# Redesigning the interface of a nanobody against a Bacteroidota transporter

The surface that the nanobody covered, on a transporter from Bacteroidota, was a stretch of strands and adjoining loops where aromatic side chains lay among polar and charged ones. The structures and binding outcomes described here came from prediction, and none was measured.

Target sequence: MKLKKITVVILFIITSNFIKAQQFNSDNYVTMPHGTGTFVITTGERDAMISTVFTLLKNFEFNIQANLYWEDRANNIPNRYTTNVFGKYMFWENKQKNGGAAVFLGIGKSPGYFTIDKYSDMQKNYWTAVPVSIPFLNTVFWDIMPGAMVNFDYNDENVRTTAWGFTYSTRLAIYKVIPETAIVGEIFGTEGKAYSQPEYKVGLRWEPNSWIVLAGTYGAALNGNKGAGFELGIVIFTPSFLKKDFIKNNVMTY

Starting nanobody: QVQLQESGGGLVQAGGSLRLSCAASGRTFSIQAMGWFRQAPGKEREFVAAVNWDDGKTYNADSVKGRFTISRDNAKNTVSLQMNSLKPEDTAVYYCAAITFNANTFSPDIYWGQGTQVTVSS

Backbone model:
């Protein structure tokens, strides 16, 4: 009886540690289990996001993401959308399996804007980031995610601009203050010609079961300007679709 | 963050000239383009002229082509608009604008000045 309850708690905690960034800018080092899919939806005051994640190879996630923005955080700009395709590869994990490192590589597109208050051409974005996860005690996790990006903007006159940026992100998650819930805070931004002001997000991430995560957050700029505002997010995990029955491998060792 | 300060507006007779100036401060190295917009009473804000910060190419609205010249001062982070052959229909509040790339949303940000009044009398 007690051993079964401990096993369920351990599985639930392990599943929770695999959770994607959702509406947070920071991520941890973890990739989801081989043969699974993840569906992420976030909506809030100024944006919505959808992401579909496939874990077809061990330690590797393939991501397709789209964002819609309907309120300018700093300026009154019309609604806009972005798309992004990226991979995440976990290349290091500590012995305790509660810390490690991964690398992101991504390609994105977004509307350009230059000569008039209209979007002109598509921007192309290329980015990388290295999430590193550092545990403190069994209940506190610290993520640090340095990165870089480049944006190529093409306007109606076929004029090109290039903006480089160093991205920084750090997140702290505190478990076990509230049952099945993490208290999460992050600070993030981009320094360079590709610039974004330093912003924070704080919130709660609730894990009511092994296949759903819910999060509520508030975000703003450190200088008091508008940020993301209030956001709500959901993550849905699929069961493994690459079970051993599909593989029919009776000599595999785990 | 970019801050913009316009100067050089005022009252001028038809056929006259004015030179507007806009100085940028703050994170000026992140500017991708600067330009001028105008808004007459009861009308929507309209594009006047712009300059690309990387290659220096300039763009003018058709309504001001041949009369207005936008220029950039590399050393001072300043954009200027030389307005010649002014007409009463050029009367408006003129706004300086700067465009940067917002890396958080992968989209442009626009910064506006407070505006300067240009009045062209008959």
């Amino acid at each position: 009886m007690k051993l079964k309850k401990i096993t369920v708690v351990i599985l639930f905690i392990i599943t929770s540690n695999f959770i994607k960034a959702q509406q947070f800018n920071s991520d941890n080092y973890v990739t989801m289990p081989h043969g699974t899919g993840t569906f992420v939806i976030t909506t809030g005051e100024r944006d919505a996001m959808i992401s579909t994640v496939f874990t077809l190879l061990k330690n590797f996630e393939f991501n397709i993401q789209a964002n819609l923005y309907w309120e300018d955080r700093a300026n009154n700009i019309p609604n806009r959308y972005t798309t992004n395709v990226f991979g995440k590869y976990m290349f290091w994990e500590n012995k305790q399996k509660n810390g490690g490192a991964a690398v992101f590589l991504g390609i994105g597109k977004s509307p350009g804007y230059f000569t008039i208050d209209k979007y002109s051409d598509m921007q192309k974005n290329y980015w990388t980031a290295v999430p590193v996860s550092i545990p403190f005690l069994n209940t506190v996790f610290w993520d640090i995610m340095p990165g870089a990006m480049v944006n190529f903007d093409y306007n109606d006159e076929n004029v090109r601009t290039t903006a480089w940026g160093f991205t920084y992100s750090t997140r702290l998650a505190i478990y076990k203050v509230i049952p099945e819930t993490a208290i999460v805070g992050e600070i993030f931004g981009t320094e360079g010609k590709a610039y974004s002001q330093p912003e924070y997000k704080v919130g709660l991430r609730w894990e009511p079961n092994s296949w759903i995560v819910l999060a509520g957050t508030y975000g703003a700029a450190l200088n008091g300007n508008k940020g993301a505002g209030f956001e709500l997010g959901i993550v849905i995990f699929t069961p493994s679709f690459l079970k051993k029955d599909f593989i029919k491998n009776n000599v595999m060792t785990y | 963050q970019v801050q913009l300060q316009e100067s050089g507006g005022g009252l001028v007779q038809a056929g006259g000239s004015l030179r507007l100036s806009c100085a940028a401060s703050g994170r000026t190295f992140s500017i991708q383009a600067m330009g001028w917009f105008r808004q007459a009473p009861g009308k929507e804000r309209e594009f006047v002229a712009a300059v690309n910060w990387d290659d220096g190419k300039t763009y003018n609205a058709d309504s001001v082509k041949g009369r207005f010249t936008i220029s950039r001062d590399n050393a001072k982070n300043t954009v200027s608009l030389q307005m010649n052959s002014l007409k009463p229909e050029d009367t408006a509040v003129y706004y300086c604008a700067a465009i940067t790339f917002n890396a958080n949303t992968f989209s442009p940000d626009i910064y506006w000045g407070q505006g300067t009044q240009v009045t062209v009398s008959s």

Numbering runs sequentially along each chain rather than by an antibody scheme. All substitutions were in the binder, and each round was compared with the parent sequence, the best design up to that point.

## Round 1: S30V+N52L+F101L

Binder S30 (CDR1) touched target K193, and N52 (CDR2) touched target V159. In CDR3, F101 rested against target Q123, M149, N151 and A194. The variant's predicted engagement with the target faded. No reliable pose emerged, so the cause was unclear, though leucine may have covered less of the surface beneath the ring.

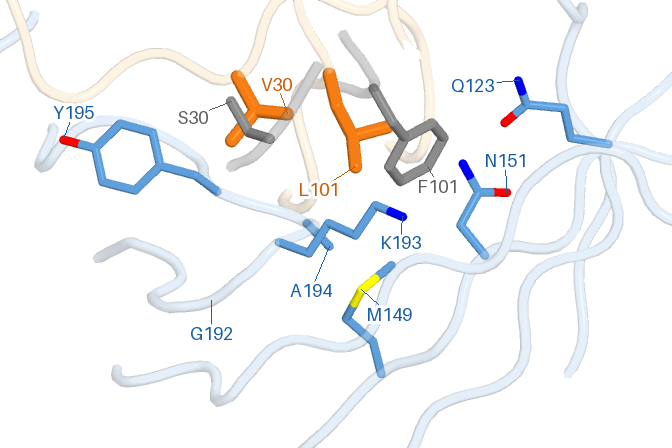
F101L and S30V near target M149, N151 and K193, with old side chains gray, new ones orange and target residues blue. The close-ups each come from a single predicted structure, whose polar contacts are dashed; the discussion ignores those that don't recur across predictions.

## Round 2: D54H+I110P+Y111G

Binder D54 (CDR2) formed a salt bridge with target K193. In CDR3, I110 touched target Y113 and made a backbone hydrogen bond to N75, while Y111 had no steady partner. Predicted binding strength was far lower than for the parent sequence. The complex could not be placed confidently. Histidine would give up the charge pairing, and proline and glycine may have disturbed the loop's base.

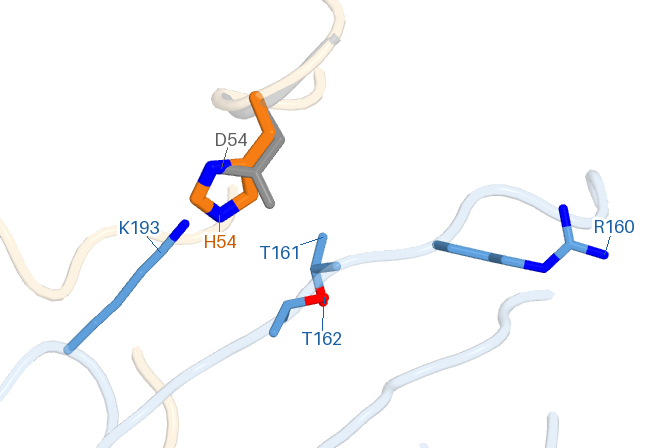
D54H, laid onto the parent's pose, near target T161 and K193.

## Round 3: Q32L+T105S+F106P

Binder Q32 (CDR1) grazed the target around T161, and T105 (CDR3) leaned on target Y69. F106 lay against target N125 and M149, with its backbone bonded to S110. Under this variant, interaction was predicted to be strongly disfavoured. There was no dependable pose. Proline, which restricts the backbone and lacks an amide hydrogen, was one plausible cause.

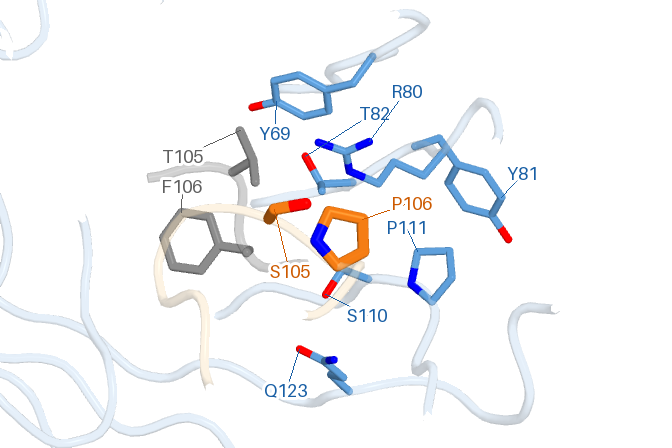
F106P and T105S, laid onto the parent's pose, near target Y69 and S110.

## Round 4: Q32N+N104R+F106M

Binder Q32 skimmed the target, N104 (CDR3) hydrogen-bonded to target E199, and F106 covered target N125 and M149. Together, these substitutions favoured predicted binding, and the variant became the parent sequence.

In a shifted pose, R104 formed salt bridges with target D47 and E71, despite the nearby positive charges of R46 and R73. M106 kept the ring's packing partners and added a backbone bond to target Q123, while N32 bonded to target Y113. Arginine's reach to the acidic residues may have helped, but no substitution was isolated.

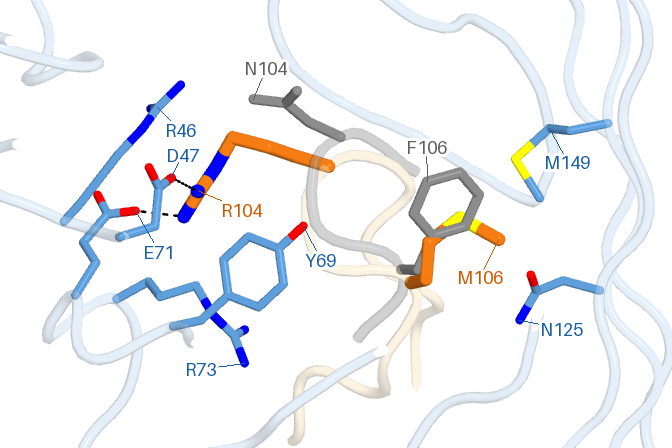
F106M and N104R near target D47, E71, N125 and M149.

## Round 5: S30E+R104Y+P108E

Binder S30 brushed the target loop around K193, R104 paired with target D47 and E71, and P108 (CDR3) sat against target G112 and Y113. Against the parent sequence, the predicted advantage went to the parent by a wide margin. No trustworthy pose was found. Tyrosine could not replace the salt bridges, and losing proline may have loosened CDR3.

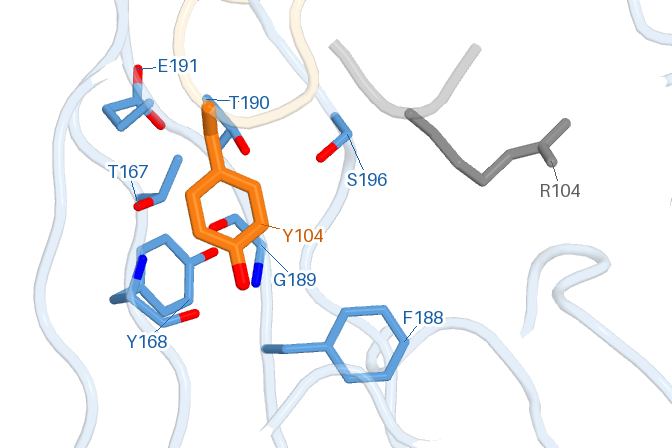
R104Y, laid onto the parent's pose, near target T167, F188 and E191.

## Round 6: N32Q+I99E

Binder N32 hydrogen-bonded to target Y113, and I99 (CDR3) packed against target Y113 and F114. The variant's predicted engagement intensified, making it the new parent sequence.

E99 kept that packing and added hydrogen bonds to target Q123 and the Y113 backbone. The restored Q32 bonded to target Q123 and T162. Glutamate probably suited this spot because its carbon stem could lie against the rings while its tip reached polar partners, though Q32 may have shared the credit.

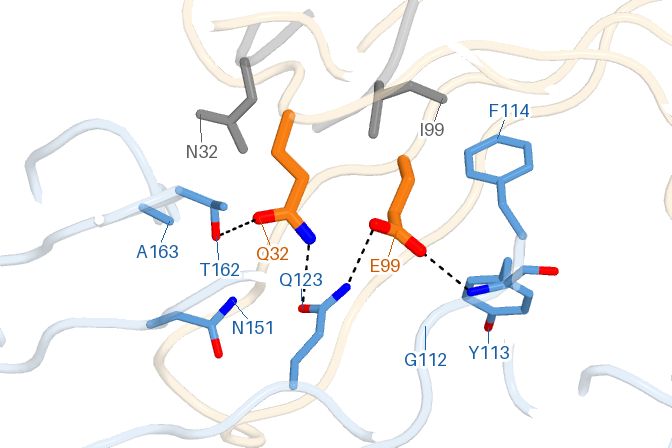
N32Q and I99E near target Y113, F114, Q123 and T162.

## Round 7: A103H+D109N

In CDR3, binder A103 touched target M149 and T190, and D109 only grazed target Y113. Binding strength seemed far lower than for the parent sequence in the prediction. The pose moved, leaving H103 against target M149 alone and N109 without steady contact. The larger histidine may have lacked room in this version of the loop.

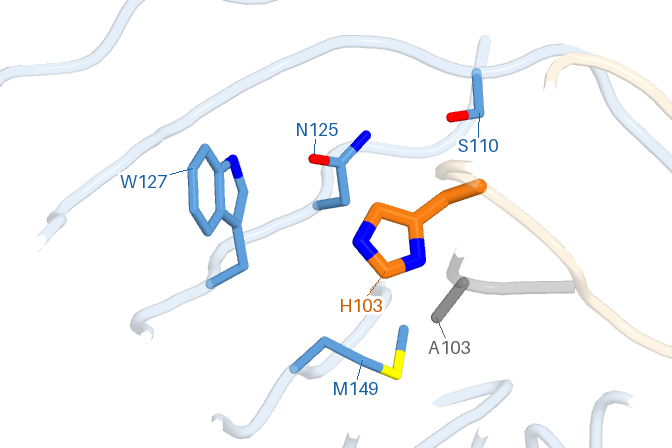
A103H, with the old binder laid onto the new pose, near target W127 and M149.

## Round 8: E99F+T105F+P108W

Binder E99 bonded to target Y113 and Q123, T105 packed against target Y69 and bonded to it through the backbone, and P108 touched target P111 and Y113. Under this variant, interaction was expected to be heavily disfavoured. All the new rings found packing partners, but the hydrogen bonds at positions 99 and 105 disappeared. Aromatic bulk apparently did not compensate.

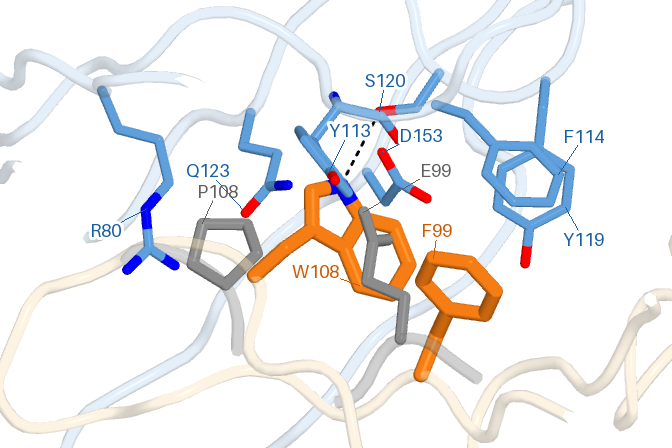
P108W and E99F near target R80, Y113, F114 and Q123.

## Round 9: R27L+F101M

Binder R27 (CDR1) lay against target Y195, while F101 covered target N125, M149, N151, A163 and A194. This pair strongly disfavoured predicted binding. The pose was too uncertain to interpret. As with leucine earlier, a side chain without a ring may have fitted position 101 poorly, although R27L could also have been responsible.

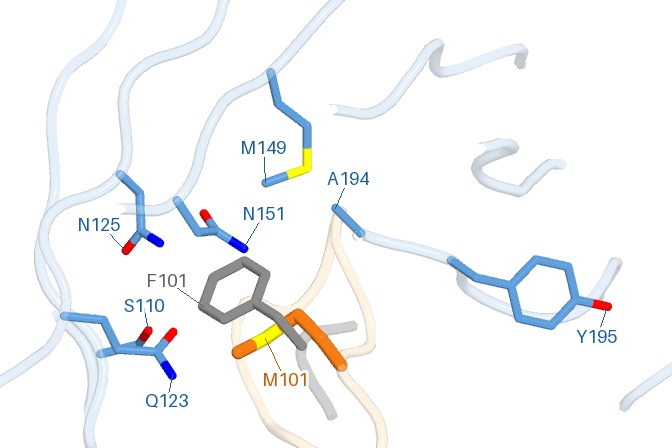
F101M near target N125, M149, N151 and A194.

## Round 10: N52D+F101L+M106T

Binder N52 sat loosely near target D153, F101 occupied the patch around target M149, and M106 touched target N125, W127 and M149. The predicted comparison went decisively to the parent sequence. In a displaced pose, D52 bonded to target Y113 but approached the like charge of D153. L101 and T106 both lost target M149. Charge repulsion and thinner packing were plausible costs.

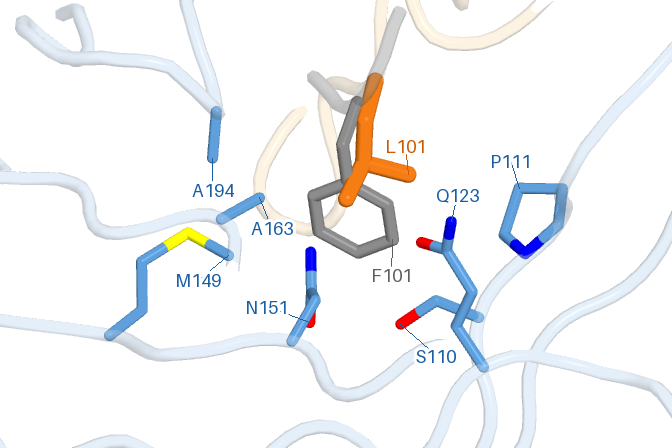
F101L near target Q123, M149 and N151.

## Round 11: A97V+R104K+T105V

Binder A97 (CDR3) touched target F114, R104 now paired with target E199 and lay against F188, and T105 met target Y69. The variant's predicted engagement faded sharply. The pose shifted, and although both valines kept their packing partners, the backbone bond to target Y69 was lost. K104 only skimmed target F188 and S196, suggesting that positive charge alone could not replace arginine's longer, flat-tipped side chain.

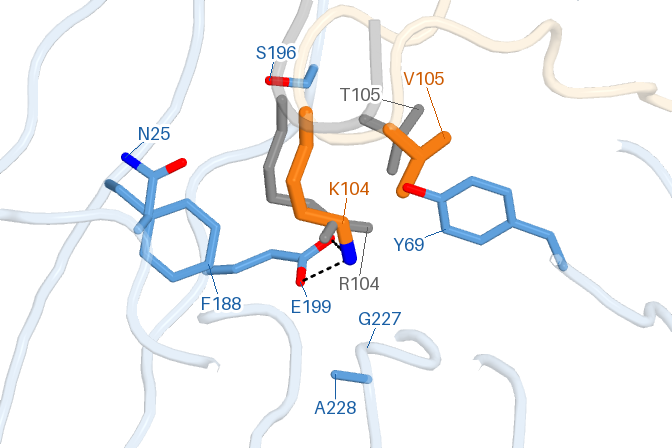
R104K and T105V near target Y69, F188 and E199.

## Round 12: F101W+A103H+M106Q

Binder F101 and M106 both touched target N125 and M149, and A103 touched target M149 and T190. Predicted binding strength was higher than for the parent sequence, and all three substitutions were carried forward.

W101 kept most of the old ring's partners, and Q106 left target M149 to hydrogen-bond with N84. H103 bonded to target N25, T190 and the G189 backbone while packing against T167 and F188. Histidine had found none of these partners in round 7, so its fit probably depended on the accompanying substitutions or on retaining binder D109.

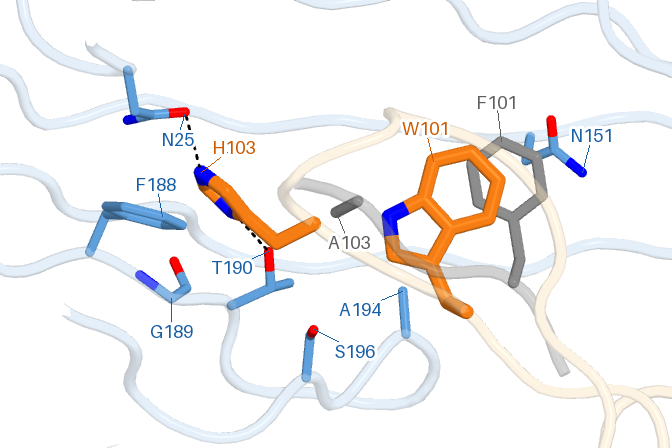
F101W and A103H near target N25, N151, F188 and T190.

## Round 13: S30R+G35Q+D54S

In CDR1, binder S30 lightly touched target K193 and Y195, and G35 grazed target F114. Binder D54 paired with target K193. Under this variant, predicted interaction was strongly disfavoured. No convincing pose remained. Removing an acid and adding a base beside K193 may have been costly, as may crowding at the former glycine.

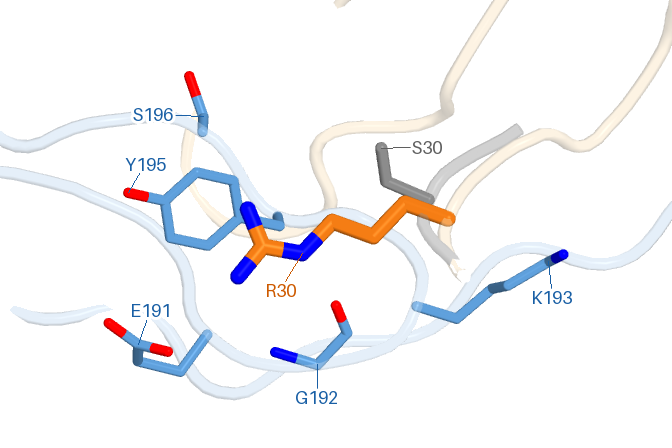
S30R, laid onto the parent's pose, near target K193 and Y195.

## Round 14: E99L+R104F+S107R

Binder E99 bonded to target Y113 and Q123, R104 paired with target D47, and S107 (CDR3) bonded to target R80. These substitutions weighed heavily against predicted binding. In the altered pose, L99 and F104 offered only packing. R107 gained a salt bridge with target E199 but sat near the positive R46. The new contacts seemingly failed to repay the lost polar ones.

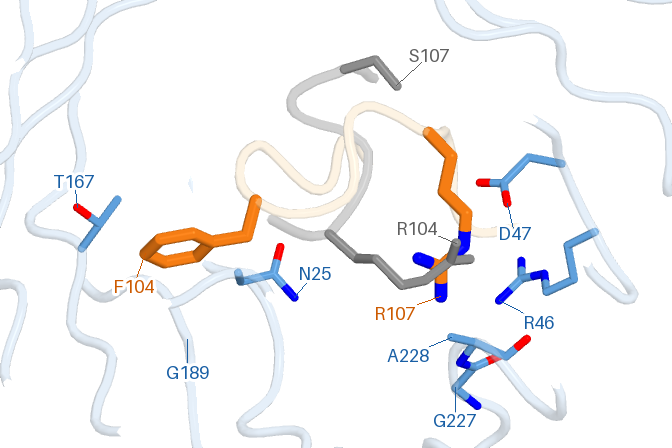
R104F and S107R near target R46, D47, T167 and G227.

## Round 15: E99I+W101F+Q106M

Binder E99 bonded to target Y113 and Q123, W101 covered the patch around target M149, and Q106 bonded to target N84. The parent sequence held a large predicted advantage. No pose could be trusted. I99, F101 and M106 had coexisted in round 4, so the difficulty may have lain in combining them with H103.

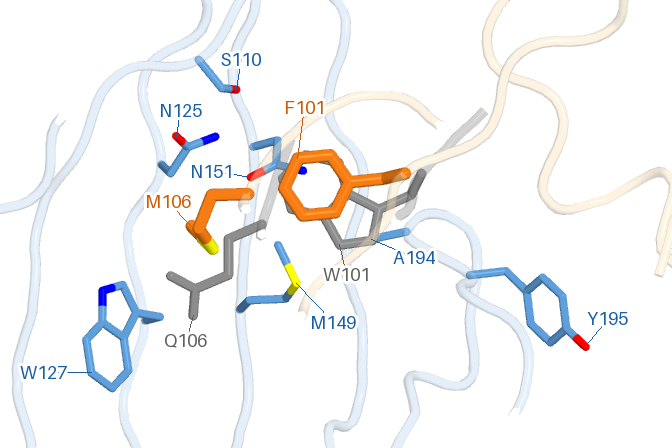
W101F and Q106M near target N125, M149 and N151.

## Round 16: E99I+H103K

Binder E99 bridged target Y113 and Q123, and H103 sat among target N25, F188, G189 and T190. The variant's engagement was predicted to fade greatly. Its placement was unreliable. Isoleucine has no side-chain hydrogen-bonding group, and lysine probably could not reproduce histidine's compact mix of packing and bonding.

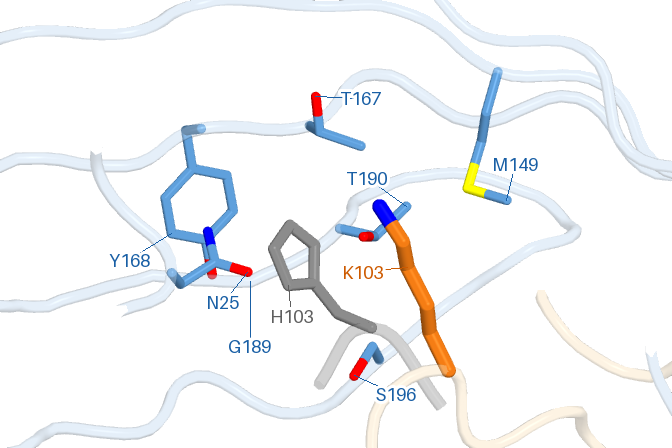
H103K near target N25, T167, G189 and T190.

## Round 17: T105M+S107Q

Binder T105 rested on target Y69, and S107 hydrogen-bonded to target R80. Predicted binding strength was lower than for the parent sequence. M105 stayed against target Y69 and added a backbone bond, while Q107 touched target T82 and lost R80. Serine's short reach may have suited that arginine better.

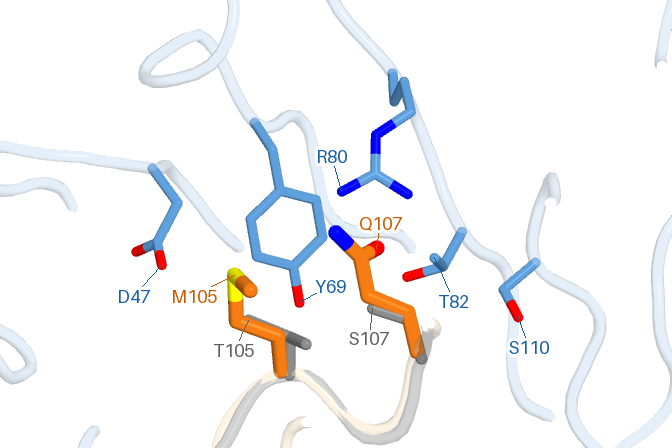
T105M and S107Q near target Y69, R80 and T82.

## What this target wants from a binder

The best design was the round 12 variant, with a confidently modelled interface and far better predicted binding than the start. It carried I99E+F101W+A103H+N104R+F106Q, all in CDR3.

Final nanobody: QVQLQESGGGLVQAGGSLRLSCAASGRTFSIQAMGWFRQAPGKEREFVAAVNWDDGKTYNADSVKGRFTISRDNAKNTVSLQMNSLKPEDTAVYYCAAETWNHRTQSPDIYWGQGTQVTVSS

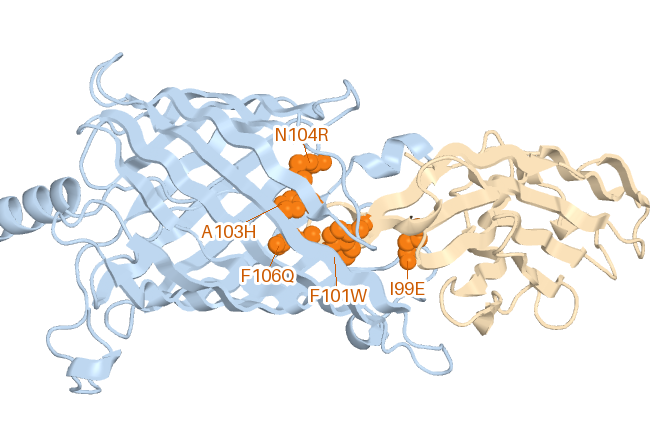
The final complex, with the target pale blue, the binder pale orange and side chains that differ from the start as orange spheres.

Substitutions were always tested together, so individual preferences remain inferences. The predictions favoured a CDR3 that combined packing with polar contacts. That meant glutamate at binder position 99 for target Q123 and the Y113 backbone, an aromatic ring at 101 over target M149 and N151, and arginine at 104 within reach of target acids such as D47. Histidine at 103, facing target N25 and T190, was favoured only alongside W101 and Q106, the latter bonding to target N84.

Around this core, the predictions favoured keeping binder T105 against target Y69, S107 by target R80, P108 against target Y113, and D54 paired with target K193. Binder framework residues F37 and F47 helped cover target F114.

The predictions argued against returning to a hydrophobic side chain at binder position 99, dropping the ring at 101, or replacing R104, even with lysine. Variants with new prolines in CDR3, or with added like charges near target D153 or K193, also fared poorly.